# Substitutions in a minibinder for ComK

A lone acidic residue, a glutamate, stands out in a binding site of otherwise mostly nonpolar and uncharged side chains. It belongs to the target, competence protein ComK from Gracilibacillus (possibly one domain of it), which a 71-residue minibinder meets through its helices 2 and 4. All structures here are computed, as is every judgment that binding rises, falls or holds steady.

Target sequence: MIAVTTNYRVTDITLVIMPAAHPTYPTKIIETTNELYSTQTPLAIVKENCLRHGSTFEGRRAAVRYHLSFSQKTPIPIHPAASIIASPTKPARDPDCIWLFWRHLHLIERISKQETKIYFDHHSPLTIKESIHSLKMQKERAGMCATLFQQWN

Starting binder: DAFLDRLSDAEQREVMIAAVAKAKRTGSEAMMEYAVRVGERLLAKGALGRSWKSFLKRVRELYEEYKRRNA

Computed backbone of the complex, before any changes:
Amino acid sequence: MIAVTTNYRVTDITLVIMPAAHPTYPTKIIETTNELYSTQTPLAIVKENCLRHGSTFEGRRAAVRYHLSFSQKTPIPIHPAASIIASPTKPARDPDCIWLFWRHLHLIERISKQETKIYFDHHSPLTIKESIHSLKMQKERAGMCATLFQQWN
Amino acid sequence: DAFLDRLSDAEQREVMIAAVAKAKRTGSEAMMEYAVRVGERLLAKGALGRSWKSFLKRVRELYEEYKRRNA
């Protein structure tokens, strides 16, 4: 039985929002102890959750770029007071973009030049087609956002 | 500083972020000062790119704010 949602709410238990290899559902979501699918695309979920917290995706992205001089793969502070920062692995409009939430992601391991394994406490590991250097950079960027923007909505 | 010398540049950047997080969690001016010191050390050795320099600038501003709160 597959759990499916139409209006996923990003919370502090959200770990990964990614394109699904499912014929019907565009998105797979990994939580601390669960896995579910969504009828929305990964980017649509991120955009909707920005609005739920009071401002647009584009506005949040622009503000982060302004303060931290990012130009590509900008982390999105969905709910920065709760350290909920969505970190993209690719440009947001790339259909292969995966959104990572680093708060509960503690261990990553190089598998090859272009593949990294992500370990979870209560879910089988996920191997993604990104270099470990790229992911470490994104983790650092998310940490900058989480520490600087706590007062943001 | 001997502790920091044993760490890679990446590990020192992690220490800097952790120090800012702890300073904000506890309200500690001393911890925010430490975060600035780690950042300045990395800057002096040429270990910070553009985004990290922007981050350090914001951490310096936080430290000045913490000093004003405790004055």

Each trial alters the incumbent, the leading design at that point, and is compared with it. Substituted residues always belong to the binder, and the partners they contact belong to the target.

## Helix 4 near the target's Leu68

Q: In helix 4, Ser54 rests against Leu68 and hydrogen-bonds to Ser69, while Leu62 grazes Leu148. What do Ser54Arg and Leu62Gln do together?

A: They are predicted to destabilize the complex greatly. The binder shifts to a different pose, with Arg54 brushing Met137 and Gln62 bonding to Ser69. Neither substitution can be blamed individually.

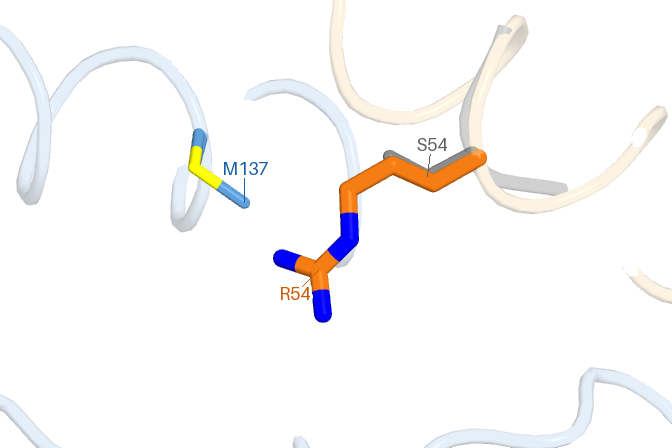
Ser54Arg near target Met137, with the old binder laid onto the new pose; close-ups show old side chains gray, new ones orange and target residues blue. Only one of the repeated predictions is pictured each time, with dashes for its possible hydrogen bonds; the discussion ignores those that don't recur across predictions.

Q: Phe55, in helix 4, nestles against Leu68, Met144 and Leu148. How does Phe55Tyr fare?

A: Severe destabilization is predicted, and no reliable pose emerges. This greasy patch probably offers the added hydroxyl no hydrogen-bond partner.

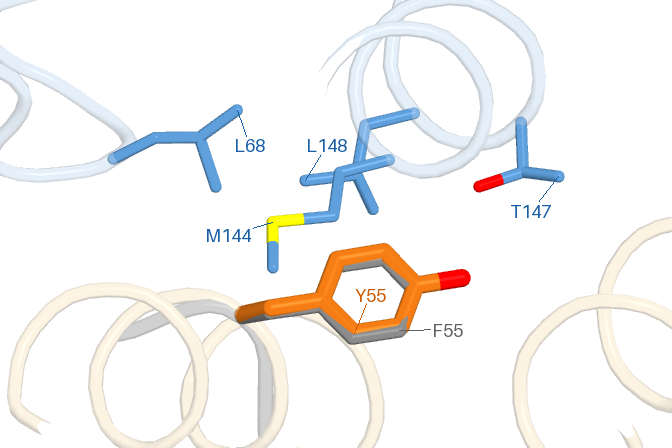
Phe55Tyr, laid onto the earlier pose, with target Leu68, Met144, Thr147 and Leu148.

## Helix 2 along the target's helix

Q: Ile17, in helix 2, lies against Glu140 and Gly143. What follows from Ile17Thr?

A: It is predicted to destabilize the complex. Thr17 only skims Thr147, although binder Ala21 and Lys24 gain hydrogen bonds to Gln150. Glycine leaves a hollow in a helix surface, which the smaller, polar threonine probably fills poorly.

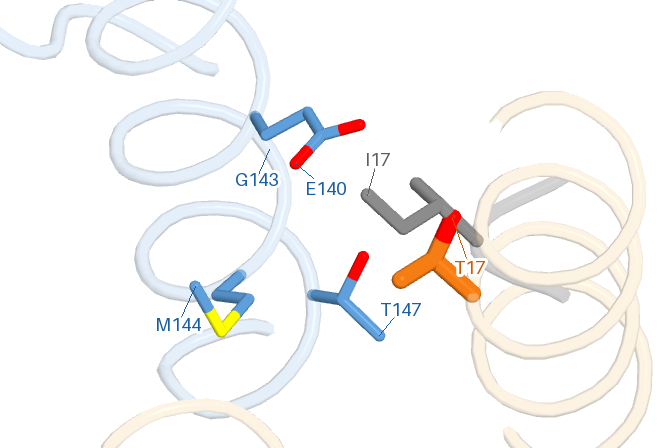
Ile17Thr with target Glu140, Gly143, Met144 and Thr147.

Q: Lys24, in helix 2, hydrogen-bonds to Gln151 and the backbone of Thr147 and Leu148, while Leu62 grazes Leu148. What about Lys24Gln with Leu62Ile?

A: The pair is predicted to stabilize the complex and joins the incumbent. Gln24 keeps the Thr147 backbone bond and also leans on that residue, while Ile62 still just brushes Leu148. A shorter, neutral amide may fit this helix end better, but the credit cannot be divided.

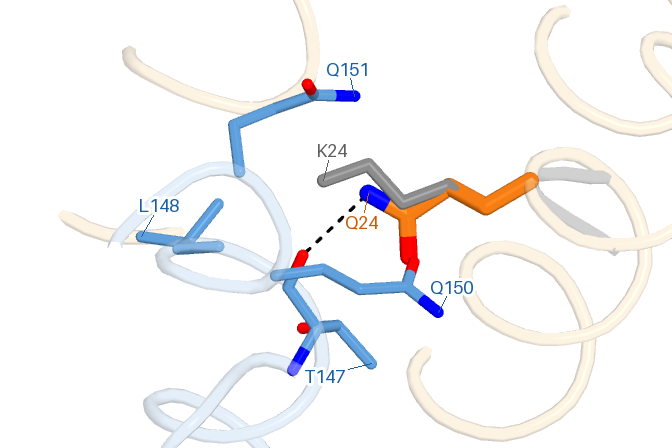
Lys24Gln with target Thr147, Leu148, Gln150 and Gln151.

Q: Ile17 covers Glu140 and Gly143. Ser51, in helix 4, touches Phe70 and bonds to the backbone of Leu68 and Ser69. What happens with Ile17Glu and Ser51Arg?

A: The prediction is heavy destabilization, without a trustworthy pose. Glu17 could repel Glu140, and Arg51 could crowd the target's loop. Either might suffice.

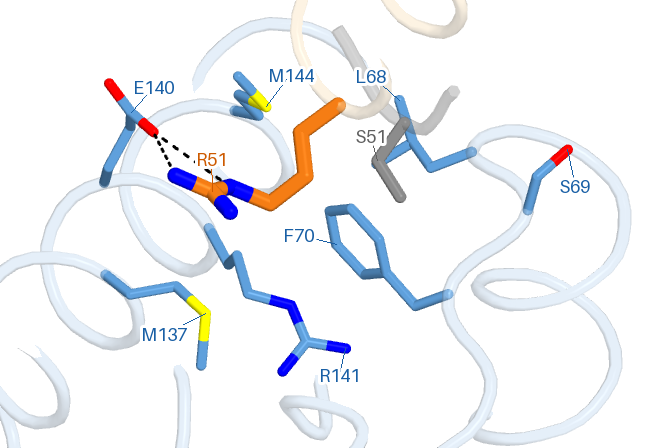
Ser51Arg with nearby target residues, including Leu68, Ser69, Phe70 and Arg141.

Q: Gln24 leans on Thr147 and bonds to its backbone. What does Gln24Met do?

A: The complex is predicted to be destabilized. Met24 touches Thr147 and Gln150 but cannot donate the hydrogen bond, which suggests that shape alone is insufficient here.

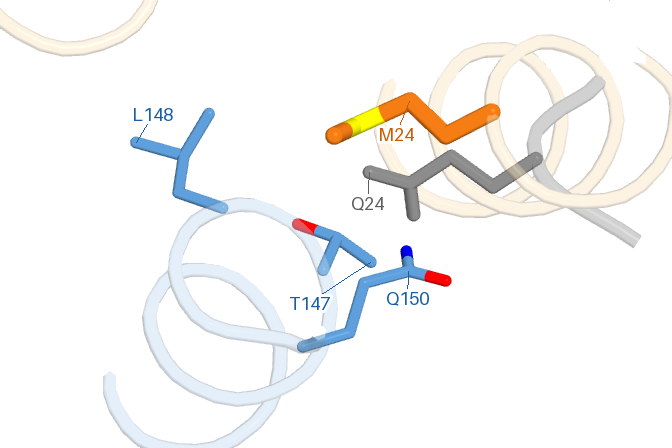
Gln24Met with target Thr147, Leu148 and Gln150.

## Around the target's Ser69 loop

Q: Ser54 contacts Leu68 and Ser69, and Phe55 contacts Leu68, Met144 and Leu148. How do Ser54Pro and Phe55Met perform?

A: Together they are predicted to destabilize the complex sharply. Pro54 makes only glancing contacts, and Met55 meets Met144 and Thr147. Binder Arg13 settles closer against Glu140, but Gln24 loses its backbone bond and Ser51 leaves Phe70. Proline may distort helix 4, and methionine may cover the patch less well than a ring.

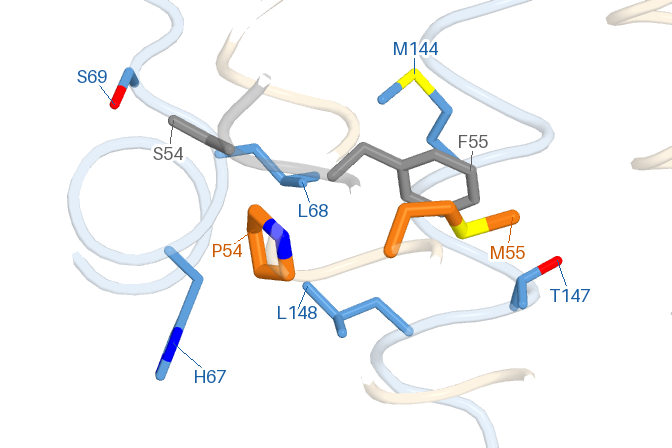
Ser54Pro and Phe55Met with target His67, Leu68, Ser69, Met144, Thr147 and Leu148.

Q: Arg50, in helix 4, lies against Ser69. What is the effect of Arg50Glu?

A: A large destabilization is predicted. Glu50 hardly reaches Ser69. Shorter reach or reversed charge may matter, though this contact alone does not explain so large a loss.

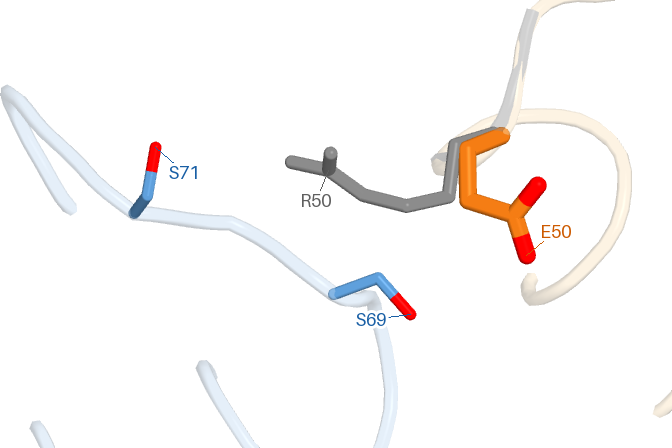
Arg50Glu with target Ser69 and Ser71.

Q: Ser54 still touches Leu68 and bonds to Ser69. What does Ser54Arg do alone?

A: It is predicted to stabilize the complex and is carried forward. Arg54 keeps a hydrogen bond to Ser69 and adds one to the Tyr66 backbone, presumably thanks to its length and multiple donors. The first trial's loss may therefore reflect Gln62 or the combination, although the background also differed.

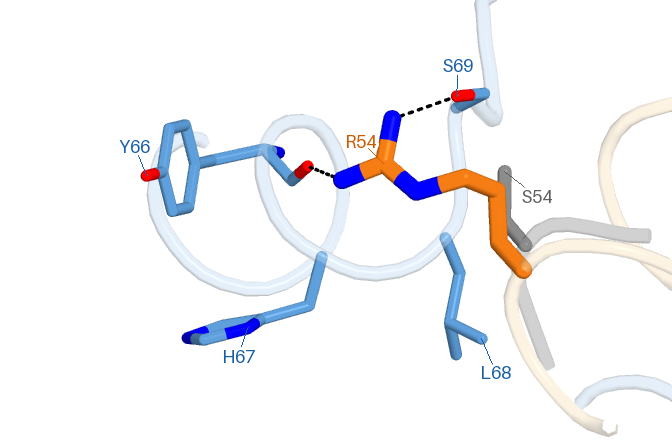
Ser54Arg with target Tyr66, His67, Leu68 and Ser69.

## The target's helix from Glu140 to Thr147

Q: Ala2, in helix 1, has no lasting target contact, while Ile17 covers Glu140 and Gly143. What comes of Ala2Ser with Ile17Leu?

A: Strong destabilization is predicted. Ser2 stays clear of the target, and Leu17 moves to Met144. Binder Phe55 gains contact with Thr147, while Gln24 stops leaning on it. Leucine's different branching may unsettle the fit.

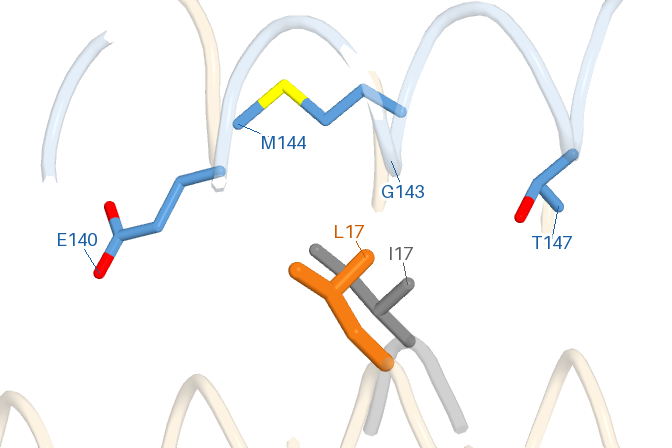
Ile17Leu with target Glu140, Gly143, Met144 and Thr147.

Q: Glu40, in helix 3, also lacks a lasting contact. What if Glu40Arg accompanies Ile17Leu?

A: This pair too is predicted to destabilize the complex greatly. Arg40 remains unengaged, and Leu17 keeps Gly143 but loses Glu140. Binder Gln24 gains contacts with Gln150 and Trp152, and Arg54 with the His67 backbone, so new contacts need not mean a better design.

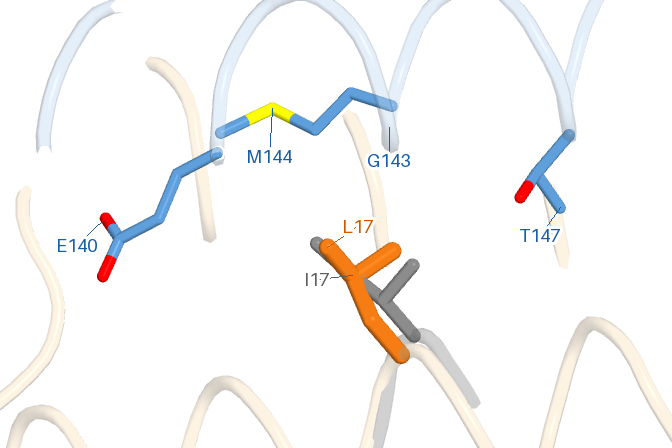
Ile17Leu beside target Glu140, Gly143, Met144 and Thr147.

Q: What does Ile17Leu alone do at the contact with Glu140 and Gly143?

A: It is predicted to destabilize the complex, though less severely than either pair. Leu17 touches Gly143 and Met144, and binder Gln24 no longer leans on Thr147. Leucine misses Glu140 in every version, suggesting that isoleucine's shape matters. The contacts do not explain the pairs' extra cost.

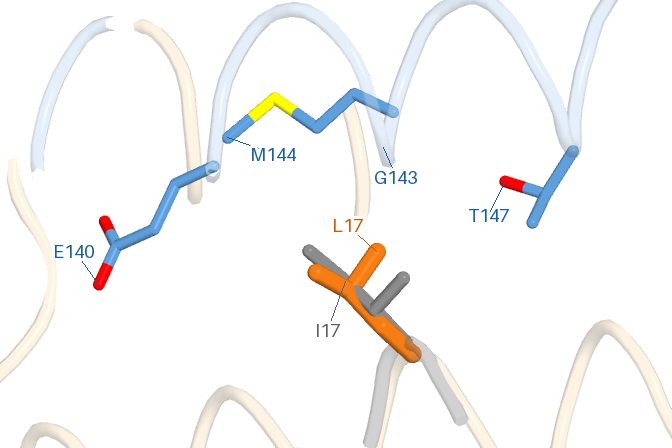
Ile17Leu and target residues Glu140, Gly143, Met144 and Thr147.

Q: Gln24 bonds to the Thr147 backbone and now touches both Thr147 and Gln150. Gly49, in a binder loop, has no lasting contact. How do Gln24Met and Gly49Ser fare?

A: They are predicted to destabilize the complex severely. Met24 retains only Gln150, Ser49 stays unengaged, and binder Ile17 loses Glu140. Beyond the missing hydrogen bond, serine may strain a turn suited to glycine.

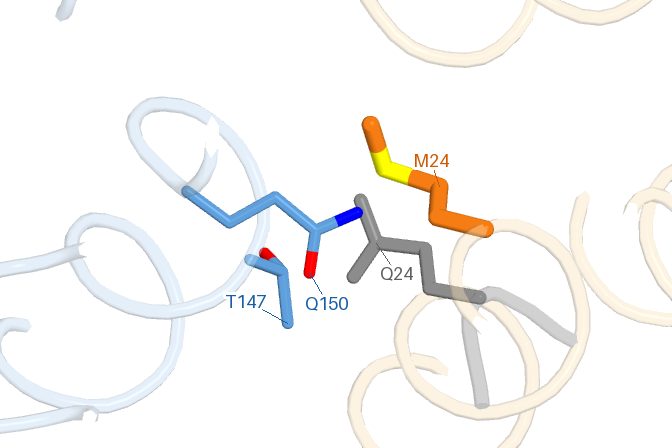
Gln24Met with target Thr147 and Gln150.

## Across helices 2 and 4

Q: Ser51 bonds to the Leu68 backbone and touches Phe70. What does Ser51Asn bring?

A: Destabilization is predicted. Asn51 keeps both contacts and adds bonds to Arg141 and the Ser69 backbone, but binder Ile17 loses Glu140 and Gln24 stops leaning on Thr147 and Gln150. The larger side chain may pry helix 2 away.

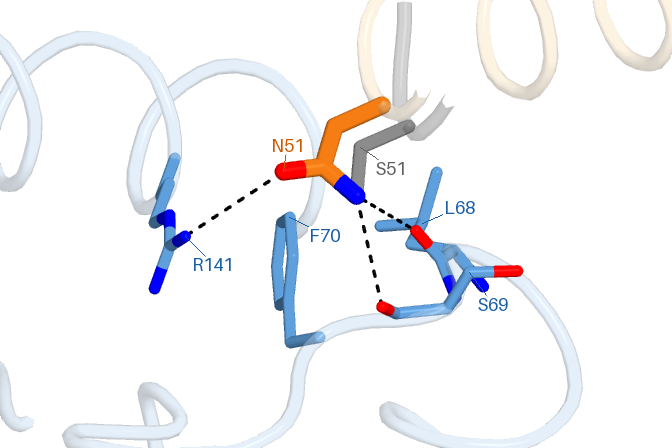
Ser51Asn with target Leu68, Ser69, Phe70 and Arg141.

Q: Arg13, in helix 2, forms a salt bridge with Glu140. What does Arg13Glu do?

A: The complex is predicted to be greatly destabilized, and no dependable pose is found. Attraction has probably become repulsion between two carboxylates.

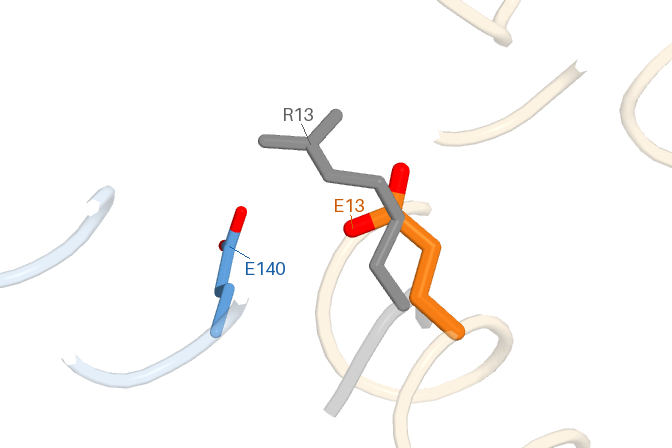
Arg13Glu with target Glu140.

Q: Ile62 only brushes Leu148. How does Ile62Gln fare?

A: It is predicted to destabilize the complex. Gln62 skims Thr147 and Leu148, while binder Arg54 and Arg58 gain bonds to His67. These contacts do not explain the loss; a nonpolar residue may support the binder's own fold.

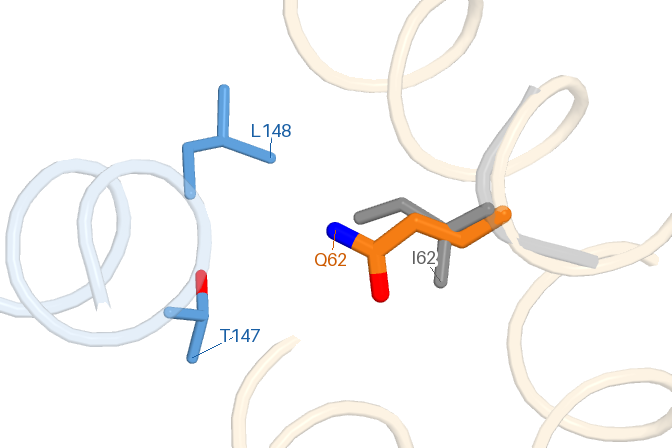
Ile62Gln with target Thr147 and Leu148.

Q: Val20, in helix 2, sits against Thr147. What follows from Val20Ile?

A: A large destabilization is predicted. Ile20 still meets Thr147, and binder Arg54 gains a bond to the His67 backbone. The contacts reveal no cause, though the extra carbon may crowd a tight fit.

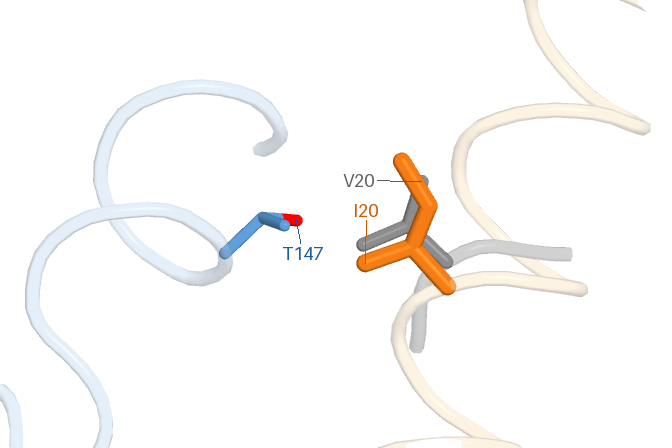
Val20Ile with target Thr147.

## What ComK asks of a binder

The best design carries Lys24Gln, Ser54Arg and Leu62Ile. It has a confidently modelled interface and is predicted to form a much more stable complex than the starting binder.

Final binder: DAFLDRLSDAEQREVMIAAVAKAQRTGSEAMMEYAVRVGERLLAKGALGRSWKRFLKRVREIYEEYKRRNA

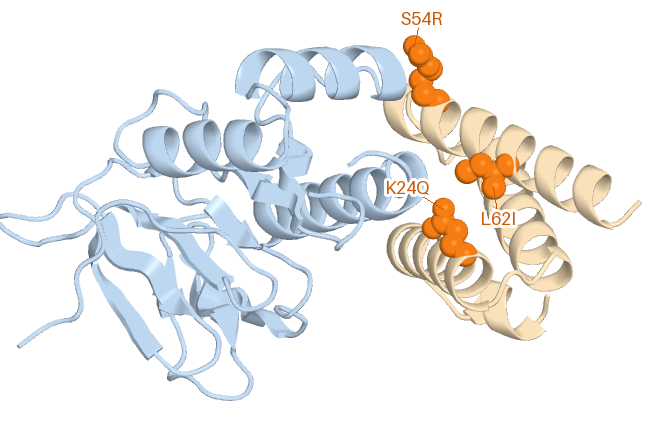
The final complex, with the target pale blue, the binder pale orange and side chains differing from the start as orange spheres.

Along helix 2, the predictions favor positive Arg13 opposite the target's Glu140, branched Ile17 over Gly143, compact Val20 against Thr147, and a neutral hydrogen-bond donor, Gln24, at the Thr147 backbone.

Along helix 4, they favor Arg50 beside the target's Ser69, small Ser51 at the Leu68 backbone, Arg54 reaching Tyr66 and Ser69, Phe55 against Met144 and Leu148, and a nonpolar residue at 62. Binder Trp52, contacting Glu140 and Met144, and Arg58, against Leu148, also contribute contacts but are untested.

The predictions argue against acids at binder positions 13 and 50, a hydroxyl on the ring at 55, extra bulk at 20 or 51, leucine or threonine at 17, methionine at 24 and glutamine at 62. At this site, preserving the fit of both helices appears to matter more than adding hydrogen bonds.